Designing a minibinder for a Tenacibaculum SUKH-1 protein

How does a small helical protein cover a surface where acidic side chains lie among hydrophobic and aromatic ones? Carboxylates need water or polar partners, while nonpolar groups favor burial. That is the problem posed by this site on the target, an SMI1/KNR4 family (SUKH-1) protein from Tenacibaculum.

Target sequence: MKITDSIEKISPDKFGQFVKVYDLNLPNSYTEFILQNNGGYPDKSNFYSKKVGLDFDFDFFYSIDLEYKGNDVLDALDDLVTVNEIIDDYQIEEKELSEFLYPFGQNSGGATYCISTKDEDYGTVYLHYWDGSSLQYVCGSFEEFIEGLK

The starting 73-residue minibinder: LDLFPSRTPRDRRSDEIRFRAHLAAAAWILRRAEEKGADVEEVGRRIGDYLYNRYVRGGSPEERLERYSRYRR

The predicted pose of the binder on its target:
Amino acid sequence: MKITDSIEKISPDKFGQFVKVYDLNLPNSYTEFILQNNGGYPDKSNFYSKKVGLDFDFDFFYSIDLEYKGNDVLDALDDLVTVNEIIDDYQIEEKELSEFLYPFGQNSGGATYCISTKDEDYGTVYLHYWDGSSLQYVCGSFEEFIEGLK
Amino acid sequence: LDLFPSRTPRDRRSDEIRFRAHLAAAAWILRRAEEKGADVEEVGRRIGDYLYNRYVRGGSPEERLERYSRYRR
């Protein structure tokens, strides 16, 4: 898999600071990936989920840049926090949205691929749709997702 | 005023797509607020503040840390 338009690699020390500051417990497969590829557009754009029986399109991986305004991961985290706060504050939905979603990329429609850091479903990959704030299961791990992109 | 302060033309297109997805979410939230009898005017202000901060003002790393820590409590 080739990735274009990655930004400068994040050093292991800076990534360690990032996960500590934001109290993140991320899968090793993602950590290995992000240290080699800081965001960017892959030459593969589709994932077939055998468990779901559906194809999922993929657009690009989110970058981490703690000093740059366009930090994709932090932007998506802020977006998830905001949607959850409004839903909770005004009781928009009764169904709980997980507080432990880590956004790593998006599809061509702007829906956000997330890794769960919750103990119960740790490492599970979901696709979060903003309209309706719904969460769609994709596959069991980031490693499965990356290895399955075609 | 530029709604999409971006690094490159590709980044601008991505921001525009995401912005439209967030507008769809805003519309859904307002419809649900009305259905639930919530204060739609207040929800609208909250959404407006969010979109302004997200796409016009932006945030500092310190503000983002504070928001994330509060959410995960």

All structures and binding effects described here are computed predictions, and none has been measured. Each mutant is made from the running best, initially the starting design, and compared with it.

Mutant 1. What does R18A, in the binder's first helix, do? Result: predicted binding is improved, and R18A is carried forward. The arginine hydrogen-bonds to target Q106, whereas alanine only grazes target N71, Q106 and G110. Meanwhile, binder R10 and S14 gain backbone hydrogen bonds with target Y41 and Q106, respectively, and binder A21 settles against target G110. Removing a long side chain may let the helix seat more snugly, outweighing the lost bond.

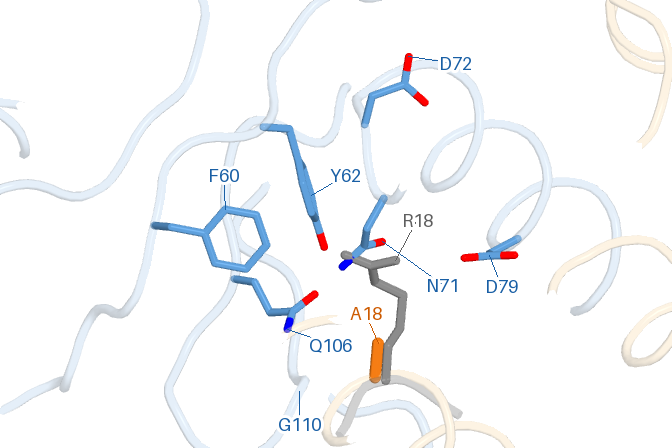
R18A, with the old side chain in gray, the new one in orange and target residues, including N71, Q106 and G110, in blue. Throughout, dashed lines are the polar contacts of just the one model drawn; the description keeps to bonds found in a majority of the models.

Mutant 2. How does K36R, at the end of helix 1, fare? Result: predicted binding is essentially unchanged, so K36 stays. Lysine lies at the fringe of target Q91 and I92, and arginine reaches the backbone of Q91 with a hydrogen bond. That bond may be worth little more than the bonds to water it replaces.

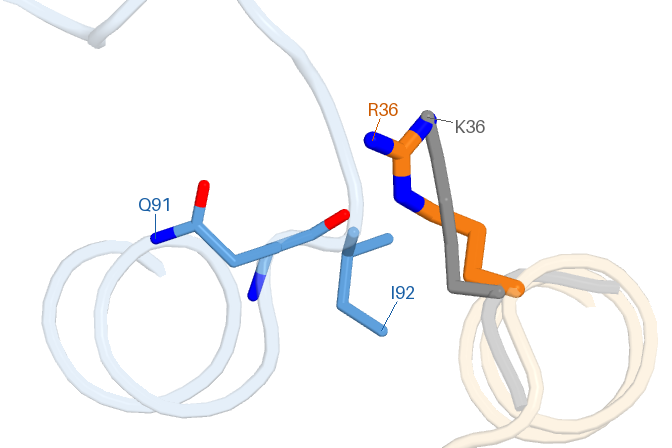
K36R beside target Q91 and I92.

Mutant 3. What happens when R46F trades a charge for a ring in helix 2? Result: predicted binding is about the same, and the running best stands. Arginine forms salt bridges with target E85 and D89 and rests against target I86. Phenylalanine keeps only the I86 contact, which suggests that the salt bridges add little or that the ring's packing makes up for them.

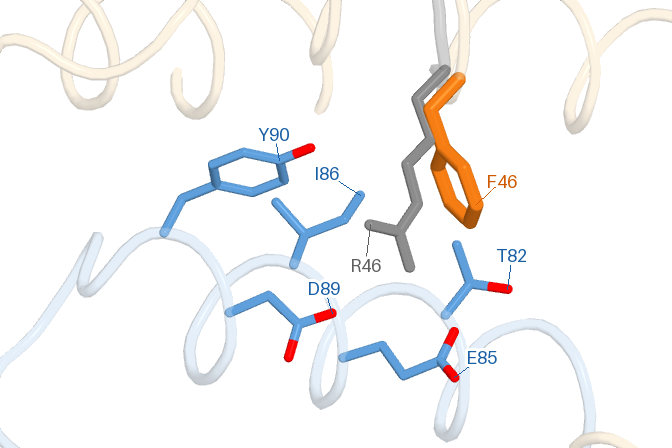
R46F with target E85, I86, D89 and Y90.

Mutant 4. What follows from shortening a helix 1 side chain with I17A? Result: the mutation improves predicted binding and joins R18A in the running best. Both residues lie against target G109. Elsewhere, binder R46 gains contact with target Y90 and loses its salt bridge to target E85. Since glycine has no side chain, the helix here faces the backbone of a target loop, where a methyl group plausibly fits more easily than branched isoleucine.

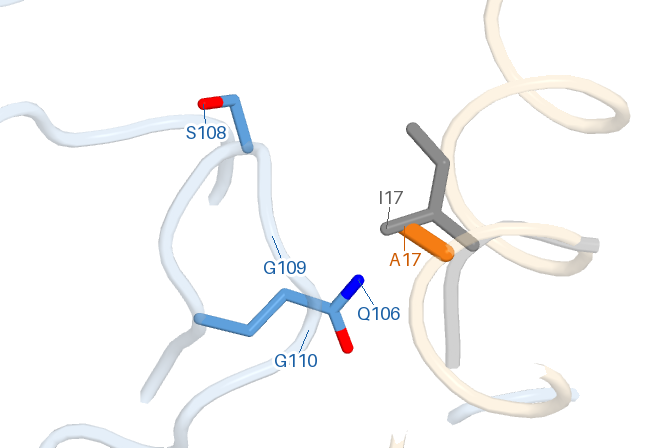
I17A facing target Q106, S108, G109 and G110.

Mutant 5. Does I47M in helix 2 make a difference? Result: predicted binding is effectively unchanged, and I47 is retained. Methionine packs against target I86, which isoleucine scarcely reaches, while binder A17 loses its contact with target G109. The added packing seems to bring no net benefit.

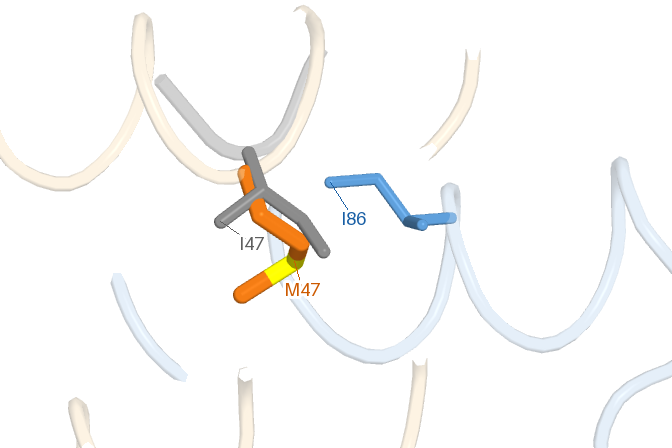
I47M next to target I86.

Mutant 6. What about reversing a charge in helix 2 with R57E? Result: predicted binding holds level, so the mutation is set aside. Neither side chain keeps a lasting contact with the target, which probably explains why an acidic partner tolerates the added negative charge.

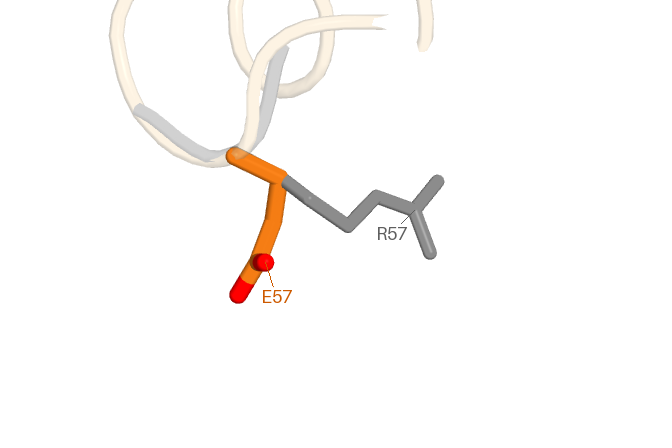
R57E, with no target residue near enough to be drawn.

Mutant 7. How does R67K, an exchange of basic residues in helix 3, turn out? Result: there is no appreciable change in predicted binding, and R67 remains. Lysine preserves the salt bridge to target D78, adds a hydrogen bond to target T82 and lies along target V81 and E85. The shared positive charge appears to matter more than these extra contacts.

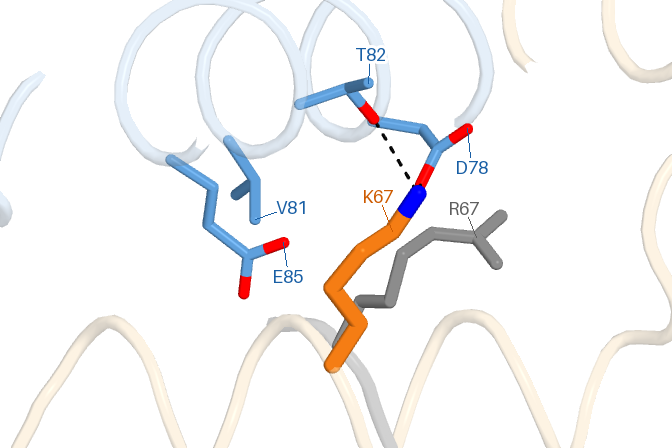
R67K among target D78, V81, T82 and E85.

Mutant 8. And what does R67Y do at the same position? Result: predicted binding is reduced, and the running best keeps arginine. Tyrosine only brushes target D78, and the salt bridge from this position disappears, although binder R64 forms one with D78 instead. Together with the lysine mutant, this suggests that position 67 suits a flexible, positively charged side chain.

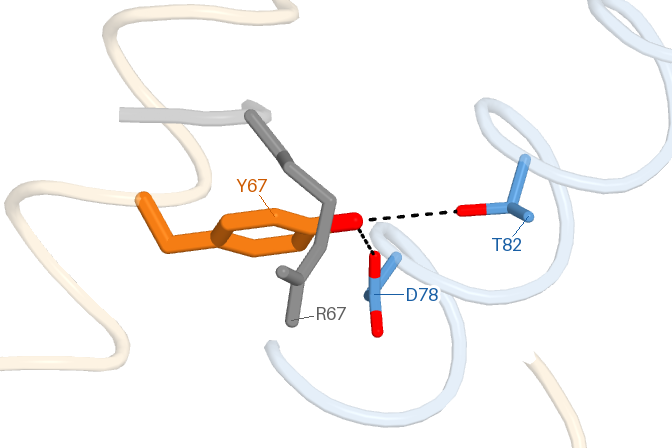
R67Y near target D78 and T82, with the old binder superimposed on the new pose.

Mutant 9. What is the effect of A21L in the middle of helix 1? Result: predicted binding is sharply reduced, so A21 stays. Alanine sits against target G110 and W130. Leucine touches these plus target A111 and D131, but binder A24 loses its own contact with D131. The likely cause is crowding: a larger side chain can touch more residues while keeping its neighbors from fitting.

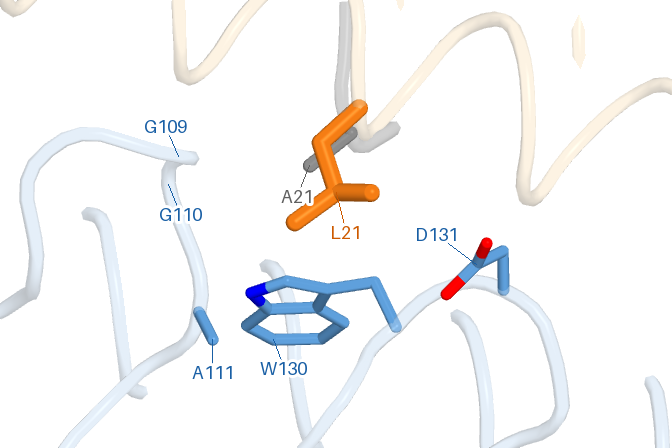
A21L with target G110, A111, W130 and D131.

Mutant 10. How does the design respond to Y71L in helix 3? Result: the mutation reduces predicted binding and is dropped. Tyrosine spans target V81, N84 and E99, while leucine reaches only V81. A broad ring with a polar tip seems better matched to this partly polar patch than a shorter hydrocarbon.

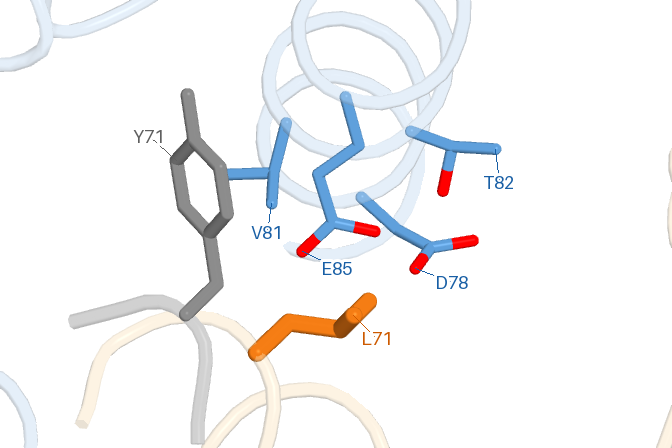
Y71L near target D78, V81, T82 and E85, with the old binder overlaid on the new pose.

Mutant 11. What comes of placing an amide in helix 2 with V43Q? Result: predicted binding is greatly reduced, and valine is kept. Both side chains contact target Y90, and glutamine even adds a hydrogen bond to it, while binder R72 loses contact with target F100. The contacts alone do not explain so large a drop. One possibility is that a longer, polar side chain is costly to bury where compact valine fits.

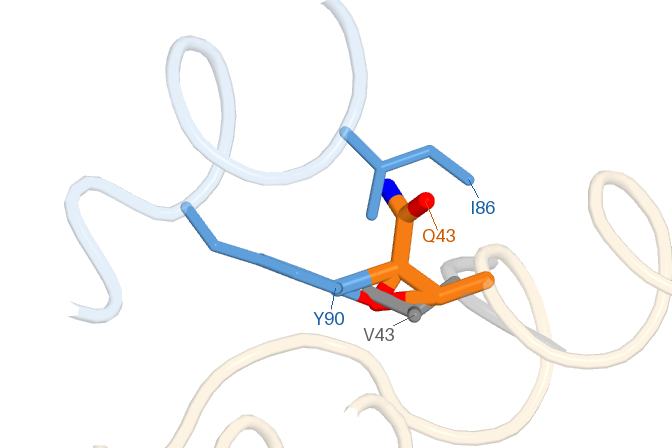
V43Q beside target I86 and Y90.

Mutant 12. What does glutamine do in helix 1, as I29Q? Result: predicted binding is reduced, leaving the running best as it is. Isoleucine leans on target I92, whereas glutamine lies against target I86. These hydrocarbon side chains offer an amide no hydrogen bonds, so it probably sheds water without compensation.

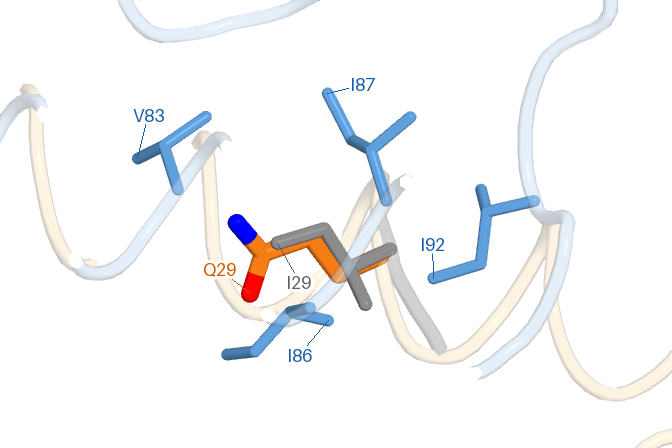
I29Q among target V83, I86, I87 and I92.

Mutant 13. How does an aromatic ring in helix 2, from I47Y, compare? Result: this mutant has reduced predicted binding and is not kept. Tyrosine extends to target V83 and I86, where isoleucine only skims I86. However, binder I29 comes away from target I92, and binder R54 no longer packs against target D79. Since flexible methionine is tolerated here, the rigid ring may be disturbing the surrounding fit.

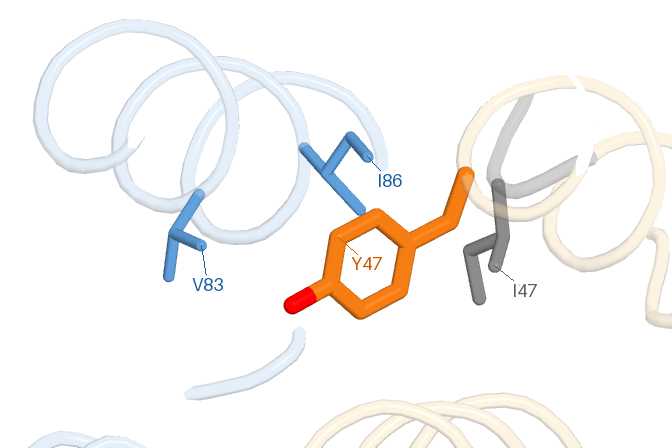
I47Y with target V83 and I86.

Mutant 14. What happens with A17F in helix 1? Result: predicted binding is strongly reduced, so alanine remains. The alanine rests on target G109, but phenylalanine makes only glancing contact with target S108, G109 and G110, and binder S14 loses its backbone hydrogen bond with target Q106. Alanine thus ranks above isoleucine and far above phenylalanine, consistent with little room between helix and loop.

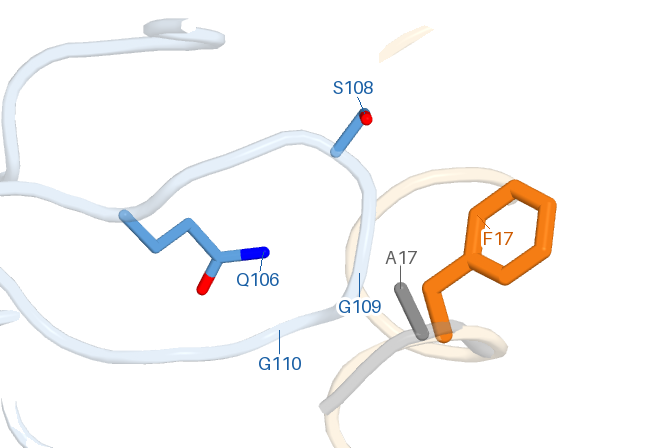
A17F facing target Q106, S108, G109 and G110.

Mutant 15. What does G59S do in the loop between helices 2 and 3? Result: predicted binding is improved, and G59S enters the running best. Glycine lightly touches target K69, and serine has no persistent target contact, so local contacts do not explain the gain. Farther off, binder K36 gains packing with target Q91 and I92, and binder R46 recovers its salt bridge to target E85. Serine may act indirectly by restricting the loop's shape.

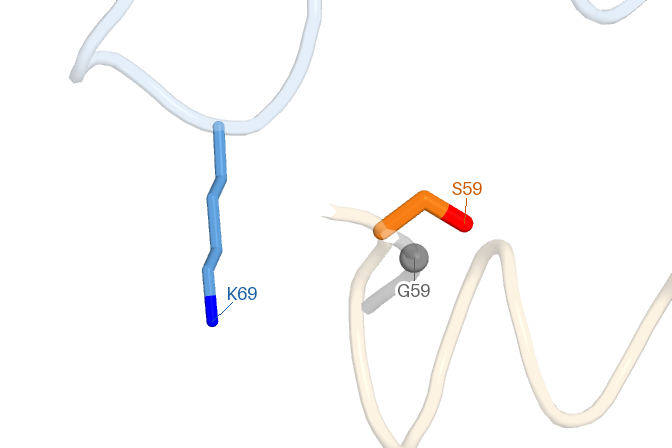
G59S near target K69.

Mutant 16. Does removing a methyl group from helix 1 with A33G matter? Result: predicted binding is practically unchanged, and A33 stays. Alanine and glycine both have only marginal contact with target I92, so the methyl group probably contributes little to the interface.

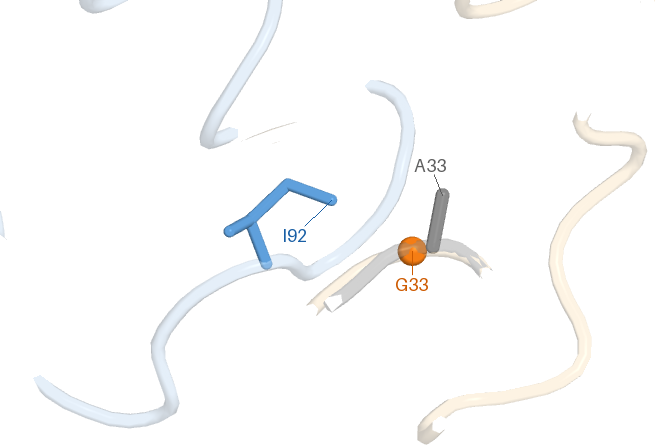
A33G beside target I92.

Mutant 17. How does R57Y in helix 2 fare? Result: predicted binding is reduced, and arginine is retained. In this running best, arginine just reaches target K69, while tyrosine finds no stable partner. Binder K36 also loses its packing with target Q91 and I92. Glutamate is tolerated here in the design without G59S, so loss of positive charge is a doubtful explanation. An indirect effect of the ring is possible, but the contacts leave the cause unclear.

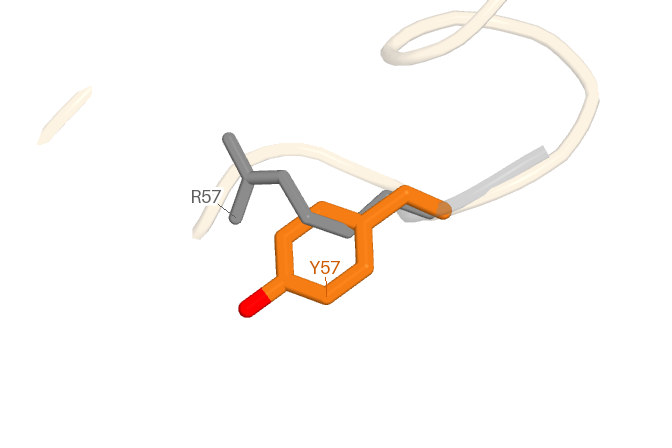
R57Y, with no target residue close enough to show.

The overall best design carries I17A, R18A and G59S, and its predicted binding is greatly improved over the start. Its sequence is: LDLFPSRTPRDRRSDEAAFRAHLAAAAWILRRAEEKGADVEEVGRRIGDYLYNRYVRGSSPEERLERYSRYRR

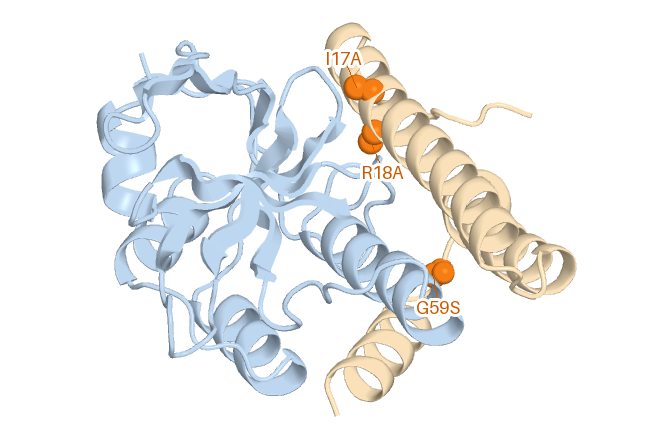
The whole final complex, with the target in pale blue, the binder in pale orange and the side chains changed by I17A, R18A and G59S as orange spheres.

What, then, does this target want from a binder? Along helix 1, the predictions favor small side chains at positions 17, 18 and 21, opposite target Q106, G109, G110 and W130. In the confidently modelled final interface, polar contacts flank this stretch on one side, where binder R10 pairs with target D5 and binder S14 hydrogen-bonds to target Y41 and D59. On the other side, binder W28 and I29 cover target I87 and I92. Of these flanking positions, only 29 is tested by mutation, and it favors isoleucine over glutamine.

In helices 2 and 3, the predictions favor a compact hydrophobic residue at 43 against target Y90, a positive charge at 67 beside target D78, and tyrosine over leucine at 71 across target V81, N84 and E99. Serine is preferred to glycine at loop position 59. Binder Y50, R54 and R64 also meet the target's acidic stretch of D75, D78 and D79, though their importance is untested. The predictions argue against bulk at binder positions 17, 18 and 21, glutamine at 29 or 43, and tyrosine at 47, 57 or 67. Overall, they favor side chains whose size and polarity match their surroundings over those that simply add contacts.